# Fitting a minibinder to Thermovibrio glutaredoxin 2

This site on Thermovibrio glutaredoxin 2 poses a mixed chemical problem. Exposed hydrophobic side chains lie among charged and polar groups, so a binder must cover the former without stranding the latter away from water. Every structure here is modeled, and every binding outcome is a prediction drawn from those models rather than a measurement.

Target sequence: MRLLFFSSARCSVCEPLKEKVKAAAEEFGVEFKELPLEQFPQEAAQRLIFSAPTVVAEEEGRELRRWSGVFSVESVREFLRRYKS

Starting binder, a 94-residue helical design: MSEEFEKLLKLLRKYFEKVKTDDEEEAFEKLLEILREVLKELGIKDSEEVFETIKSKARRGFKRAGFSNAEDVKDFLAIFFAALLIEELEKQQQ

The predicted pose of the binder on its target:
């Protein structure tokens, strides 16, 4: 499983939120990758990313869950805890 | 990104700037019509089939995103359309 963090240059809250989500991924030994929309437009288009920030949890190309708009890092952490046991 | 992606993004943004509306759904539908014309302008083979494929994907993303204003629709669809146009151009040149 990995977490993809889709960000945008216009998103002022993305940088501090990215650091928190990255730390949560590291806590559970989960790969973390930041994908700025402007640099990775095909990755964003492939997953229909129409807002930033958007976090996608996926495994073997399958989306397990998505968080977009306003969400708590604790909700991401709780998902990781349940999935990773 | 590729020079071709940046050129298409710039072109789409130029056309999208002319769309003047506060309504997200109206903006979305007008941007789709611009996409239809751009596909023809680029000489995409089977342009109507390609258009319907991109429209279907865009409509799913539009409903999922829950846009709150028309300017965000323009911003994200410009990136989205440019990415898919590049993929289609590369596919048709294979």
């Amino acid at each position: 499983m990995r977490l993809l963090f889709f960000s945008s240059a216009r998103c002022s809250v993305c940088e501090p939120l990215k650091e928190k989500v990255k730390a949560a991924a590291e806590e559970f030994g989960v790969e973390f990758k930041e994908l700025p929309l402007e640099q990775f437009p095909q990755e964003a288009a492939q997953r229909l990313i129409f807002s930033a920030p958007t976090v996608v949890a996926e495994e073997e190309g399958r989306e397990l869950r998505r968080w977009s708009g306003v969400f708590s890092v604790e909700s991401v952490r709780e998902f990781l805890r349940r999935y990773k046991s | 990104m590729s020079e071709e992606f940046e050129k298409l993004l710039k072109l789409l943004r130029k056309y999208f700037e002319k769309v003047k509306t506060d309504d997200e759904e109206e903006a979305f539908e007008k941007l789709l019509e611009i996409l239809r014309e751009v596909l023809k302008e680029l000489g995409i083979k089977d342009s109507e089939e390609v258009f319907e494929t991109i429209k279907s994907k865009a409509r799913r993303g539009f409903k999922r995103a829950g846009f709150s204003n028309a300017e965000d629709v323009k911003d994200f669809l410009a990136i989205f359309f440019a990415a898919l146009l590049i993929e289609e151009l590369e596919k048709q040149q294979q």

All mutations are in the binder. Each candidate is built from and compared with the current lead, initially the starting design.

## 1. F80W and E87L

In helix 4, Phe80 rests against the target's Ala45, Leu48 and Phe50, while Glu87 grazes its Gln42. How do F80W and E87L affect binding strength?

Prediction: It falls sharply. No reliable complex emerges. Tryptophan may be too bulky for this spot, but the two effects cannot be separated.

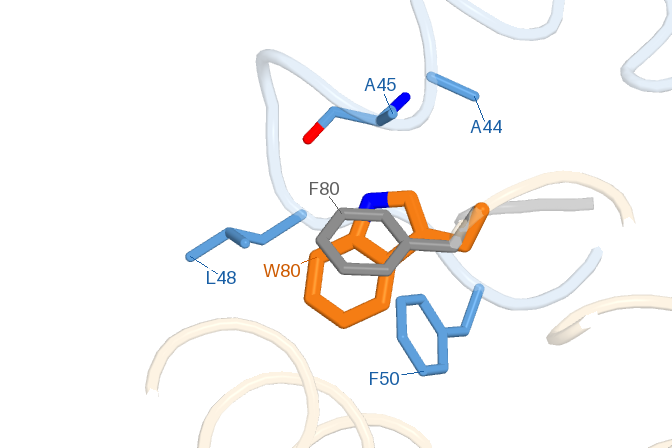
F80W beside target Ala45, Leu48 and Phe50, with the old side chain gray, the new one orange and target residues blue. Only one of the repeated predictions is pictured each time, with dashes for its possible hydrogen bonds; only those that persist from model to model count as bonds in the text.

## 2. F67L and E87V

Phe67, in a binder loop, leans on the target's Phe50, and Glu87 brushes its Gln42. In which direction do F67L and E87V push binding?

Prediction: Downward. The model cannot place this binder confidently. Losing ring-to-ring contact could matter, as could valine's poor fit in helices.

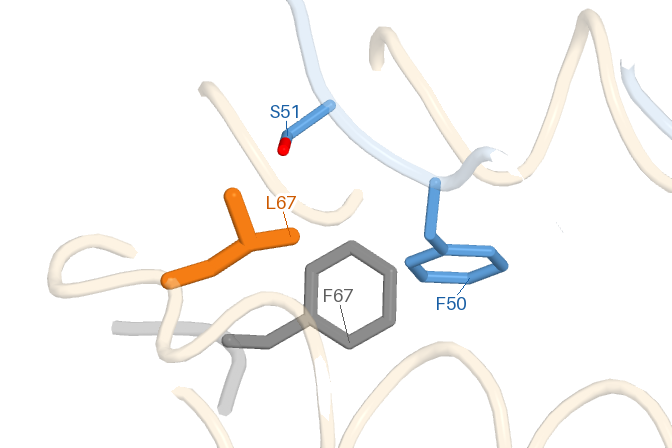
F67L near target Phe50 and Ser51.

## 3. R64M and I86V

Arg64 in helix 3 forms a salt bridge with the target's Glu63 but also lies against its positive Arg66. Ile86 in helix 4 makes no steady contact. Would swapping the current lead for the R64M, I86V candidate improve binding?

Prediction: Yes, an improvement, and both mutations carry forward. Met64 touches target Leu48 and Arg66, while Val86 skims Gln42. Removing repulsion and adding hydrophobic contact plausibly outweigh the lost salt bridge, though Val86 may contribute.

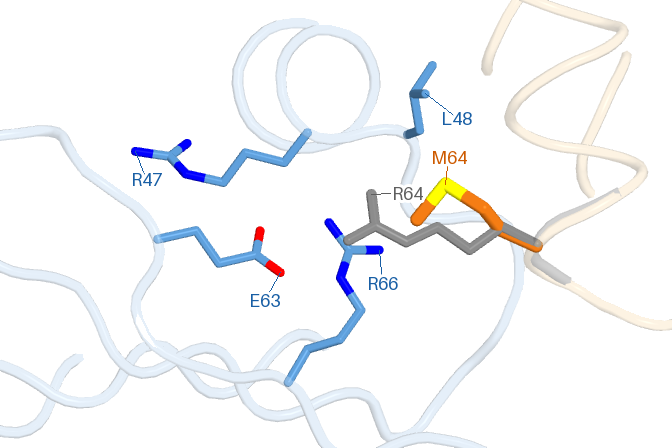
R64M among target Arg47, Leu48, Glu63 and Arg66.

## 4. F5Y

Phe5 in helix 1 sits against the target's Pro41. Would dropping F5Y from the panel mean missing a better binder?

Prediction: No, drop it; binding declines steeply. Tyr5 still meets Pro41, and binder Asp72 even gains a salt bridge to target Arg10, so the contacts do not explain the loss. The added hydroxyl may be costly to bury.

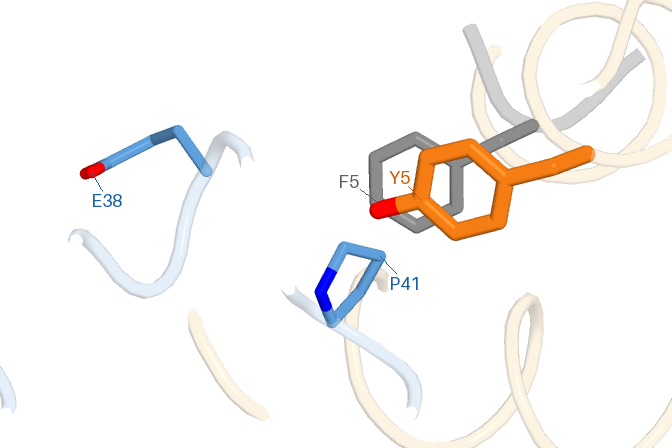
F5Y near target Glu38 and Pro41.

## 5. F5Y and A58S

Phe5 covers the target's Pro41, and Ala58 in helix 3 just reaches its Phe50. What impact do F5Y and A58S have together?

Prediction: Binding weakens greatly, with no dependable docked structure. F5Y alone is already damaging, so this says little about Ser58 except that it offers no rescue.

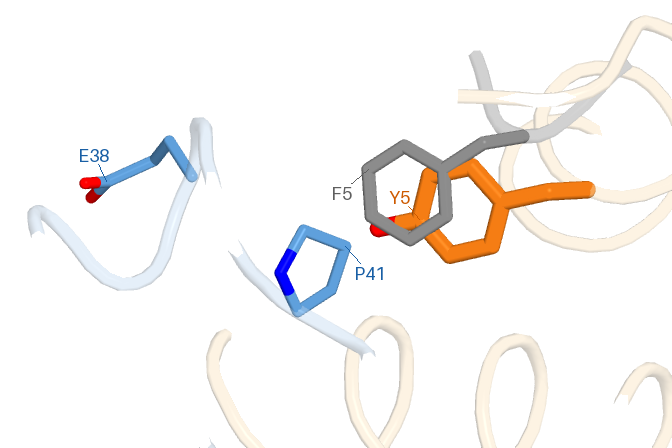
F5Y shown with target Glu38 and Pro41.

## 6. A65L and E87A

The binder's loop residue Ala65 touches target Phe50, and Glu87 skims target Gln42. Which way do A65L and E87A move binding?

Prediction: Far downward. The binder finds no convincing placement. Leucine may crowd a space suited to a methyl group, although E87A could share responsibility.

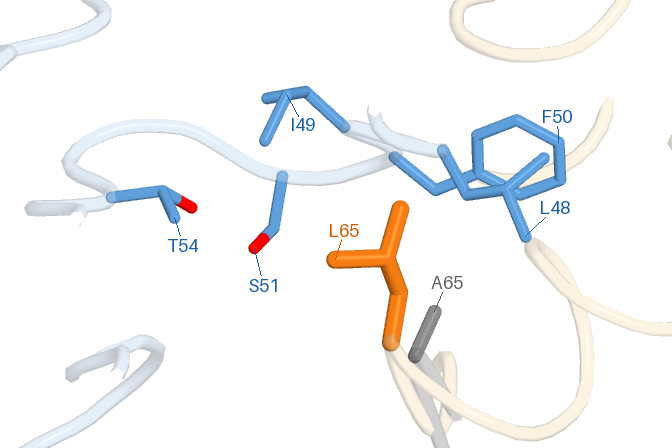
A65L, overlaid on the earlier design's pose, near target Leu48, Ile49, Phe50 and Ser51.

## 7. S2M

Ser2, at the start of helix 1, has no lasting contact with the target. Would the S2M candidate improve on the current lead?

Prediction: Yes, and it becomes the current lead. Met2 lies against target Gln39, although binder Met64 loses touch with target Leu48. The longer, flexible side chain probably covers surface that serine cannot reach.

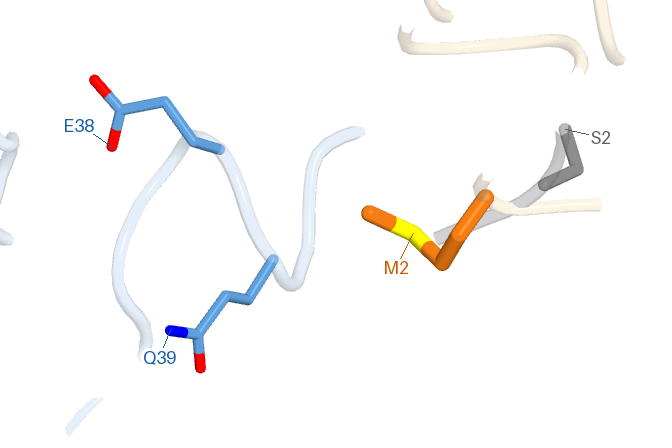
S2M beside target Glu38 and Gln39.

## 8. G61A and A70V

Gly61 in helix 3 lightly touches the target's Leu48 and Phe50, while Ala70 in helix 4 has no steady partner. Would discarding the G61A, A70V candidate cost us a better binder?

Prediction: No, it binds much more weakly. Its position on the target is uncertain. Both mutations add bulk, and this pair alone cannot show which is responsible.

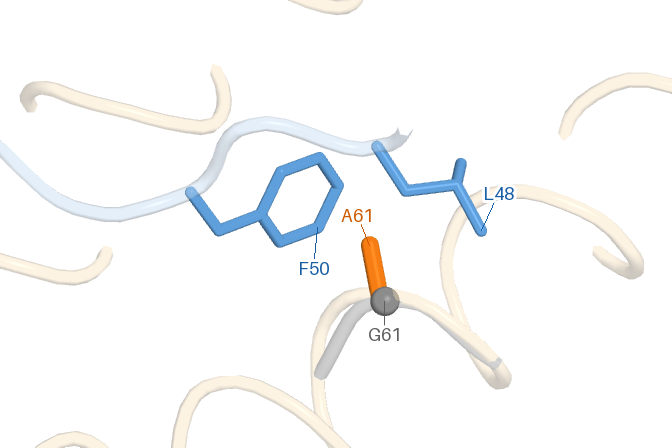
G61A, overlaid on the earlier design's pose, near target Leu48 and Phe50.

## 9. D72N and F76T

In helix 4, Asp72 lacks a steady contact, while Phe76 spans the target's Leu37, Phe50, Ser51 and Ala52. What do D72N and F76T do to binding strength?

Prediction: It decreases greatly. Asn72 grazes target Ser51 and Ala52. Thr76 still touches Phe50 and Ser51 and hydrogen bonds to the Phe50 backbone, but no longer reaches Leu37 or Ala52. That bond and added contacts from binder Met2 and Met64 apparently cannot replace the ring, though D72N may also hurt.

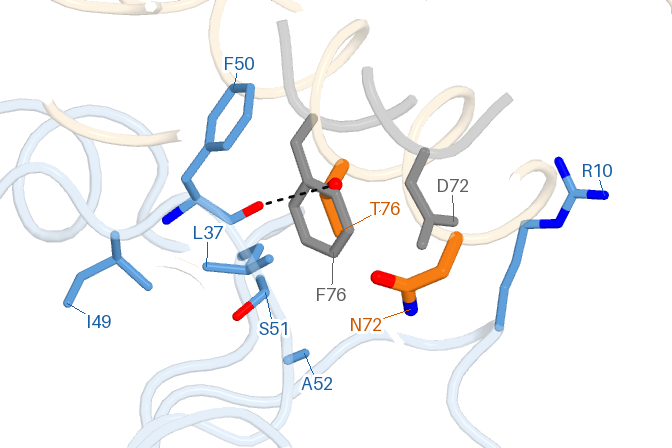
F76T and D72N near target Arg10, Leu37, Phe50, Ser51 and Ala52.

## 10. F28Y and L77A

Phe28 in helix 2 makes no consistent contact, and Leu77 in helix 4 presses against the target's Phe50. In which direction do F28Y and L77A push binding?

Prediction: Upward, and both are kept. Tyr28, Ala77 and the binder's Phe62 all meet Phe50. Binder Lys57 gains target Leu48 and Met2 gains Pro41, while Ala65 leaves Phe50, Phe80 leaves Ala45, and Ala83 loses its backbone hydrogen bond to Gln42. The smaller residue at 77 may let aromatic rings close around Phe50, but neither mutation is tested alone.

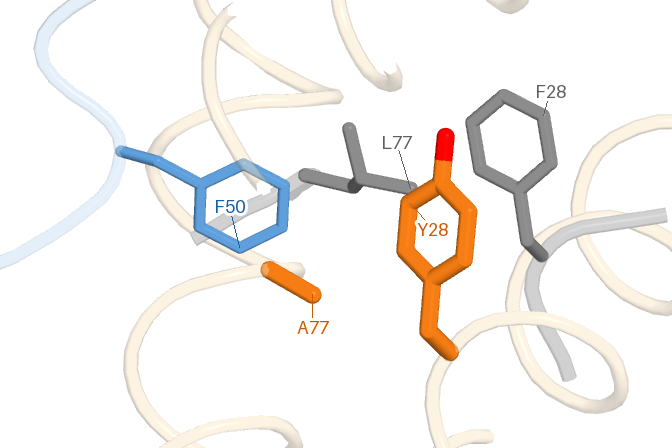
L77A and F28Y around target Phe50.

## 11. R13K and D75N

Arg13 in helix 1 lies against the target's like-charged Arg10, which forms a salt bridge with Asp75 in helix 4. Would switching to R13K and D75N give a stronger binder?

Prediction: No, a large setback. No trustworthy complex forms in the model. A likely cause is that neutral asparagine gives up the salt bridge while lysine keeps a positive charge nearby.

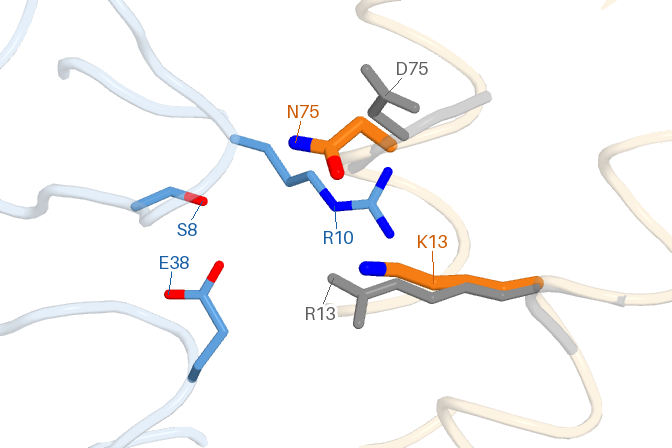
R13K and D75N, overlaid on the earlier design's pose, near target Ser8, Arg10 and Glu38.

## 12. G61A and A83G

Gly61 brushes the target's Leu48 and Phe50, and Ala83 in helix 4 rests on its Pro41. Would leaving out the G61A, A83G candidate mean overlooking a better binder?

Prediction: No, binding drops heavily. The docking is unresolved. Glycine at 83 removes the methyl group facing Pro41 and may loosen the helix, but either mutation could be responsible.

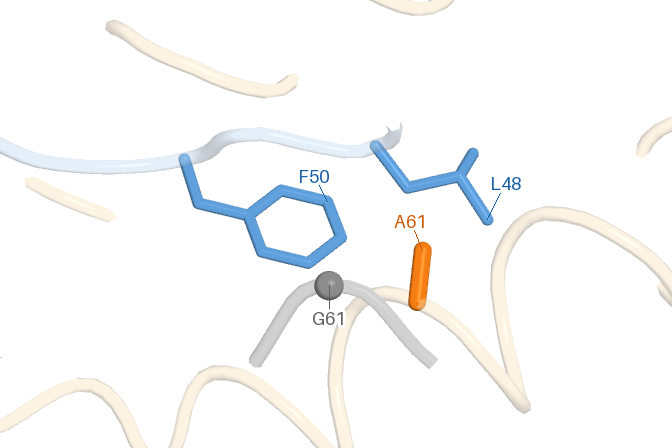
G61A beside target Leu48 and Phe50.

## 13. G61A and D72E

Gly61 makes only glancing contact with target Leu48 and Phe50, and Asp72 has no steady partner. How do G61A and D72E affect binding strength?

Prediction: It increases, and both mutations join the current lead. Ala61 settles against Leu48 and Phe50, while Glu72 stays unengaged. Binder Gly66 gains a backbone hydrogen bond to target Ser51, Phe80 regains Ala45, and Ala83 recovers its bond to Gln42. Some contacts go, including binder Ala65's backbone bond with target Gly69.

The new methyl group plausibly fills a gap, though Glu72 may help. The failures of candidates 8 and 12 may therefore stem from A70V and A83G, or from those combinations.

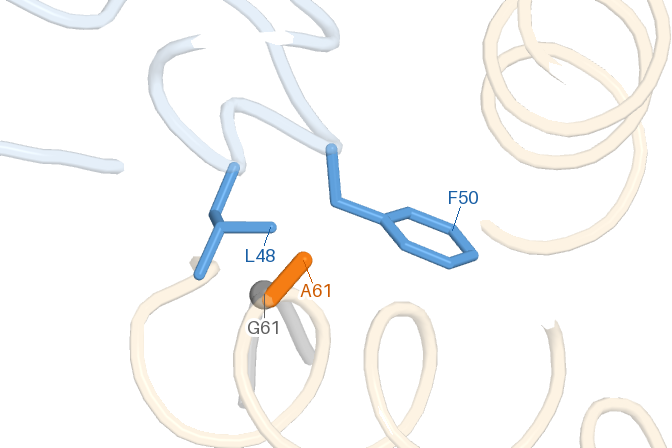
G61A shown with target Leu48 and Phe50.

## 14. Y28L and A83G

Tyr28 touches the target's Phe50, while Ala83 meets its Pro41 and hydrogen bonds through the backbone to Gln42. Which way do Y28L and A83G move binding?

Prediction: Steeply downward. Leu28 still reaches Phe50, but Gly83 only skims Pro41 and Gln42, and the bond between binder Gly66 and target Ser51 disappears. Both candidates containing A83G fare poorly, suggesting that alanine matters here, although losing the ring at 28 may also count.

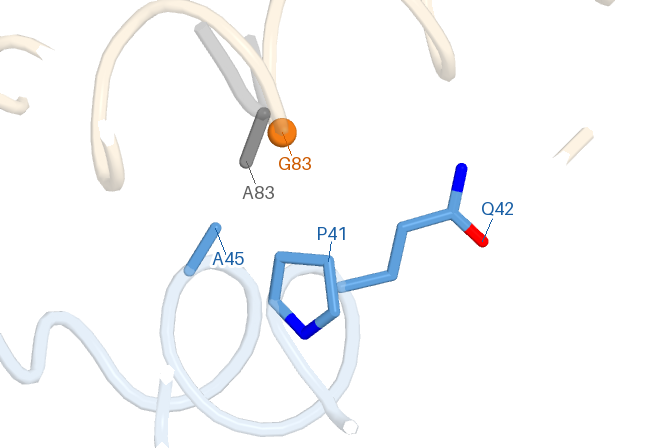
A83G near target Pro41, Gln42 and Ala45.

## 15. F76S

Phe76 lies across the target's Leu37, Phe50, Ser51 and Ala52. Would replacing the current lead with the F76S candidate improve binding?

Prediction: No, a setback. Ser76 retains only Phe50 and Ser51. The backbone bonds from binder Gly66 and Ala83 vanish, and Asp75 ends up near the target's like-charged Glu38. As with threonine, a small polar side chain seems unable to cover this surface.

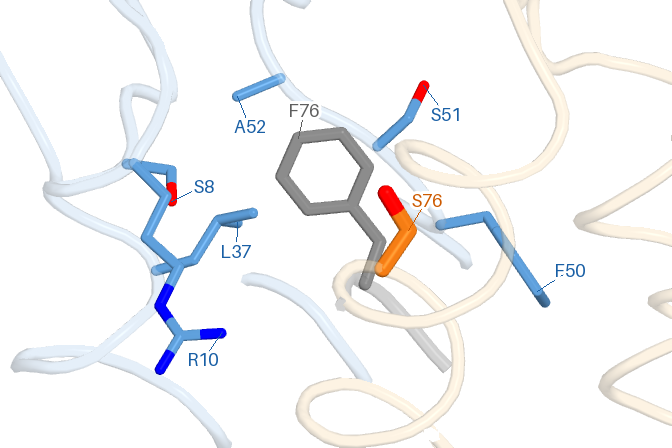
F76S near target Leu37, Phe50, Ser51 and Ala52.

## 16. E87H

Glu87 has only marginal contact with the target's Gln42. Would dropping E87H mean missing a better binder?

Prediction: No, it binds about the same, and the current lead stands. His87 likewise grazes Gln42. This position looks peripheral, hinting that the partner mutations drive the losses in candidates 1, 2 and 6.

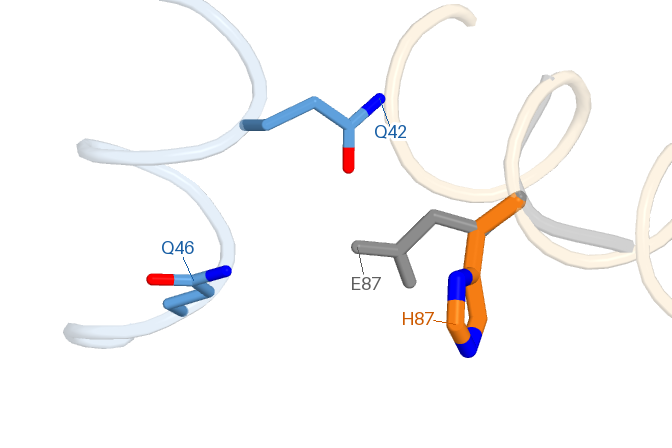
E87H near target Gln42 and Gln46.

## What this target wants

The best design is candidate 13, carrying S2M, F28Y, G61A, R64M, D72E, L77A and I86V. It has a confidently modeled interface and is predicted to bind far better than the start.

Final sequence: MMEEFEKLLKLLRKYFEKVKTDDEEEAYEKLLEILREVLKELGIKDSEEVFETIKSKARRAFKMAGFSNAEEVKDFAAIFFAALLVEELEKQQQ

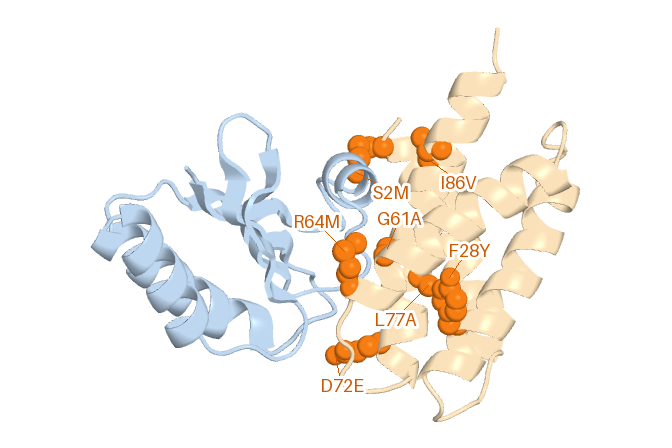
The final complex, with the target pale blue, the binder pale orange and side chains that differ from the start as orange spheres.

The predictions favor enclosing the target's Phe50 with aromatic rings at binder positions 28, 62, 67, 76 and 80, alongside small alanines at 61 and 77. Phe76 extends to target Leu37 and Ala52, while Phe80 and neutral Met64 cover target Leu48. Binder Met2, Phe5 and Ala83 gather around target Pro41. Polar support comes from binder Asp75 pairing with target Arg10, and from the backbones of Gly66 and Ala83 bonding to target Ser51 and Gln42.

The predictions most directly disfavor tyrosine at binder position 5 and small polar residues at 76. Paired mutations also caution against glycine at 83, extra bulk at 65 or 80, leucine in place of the rings at 28 or 67, and removing the negative charge at 75.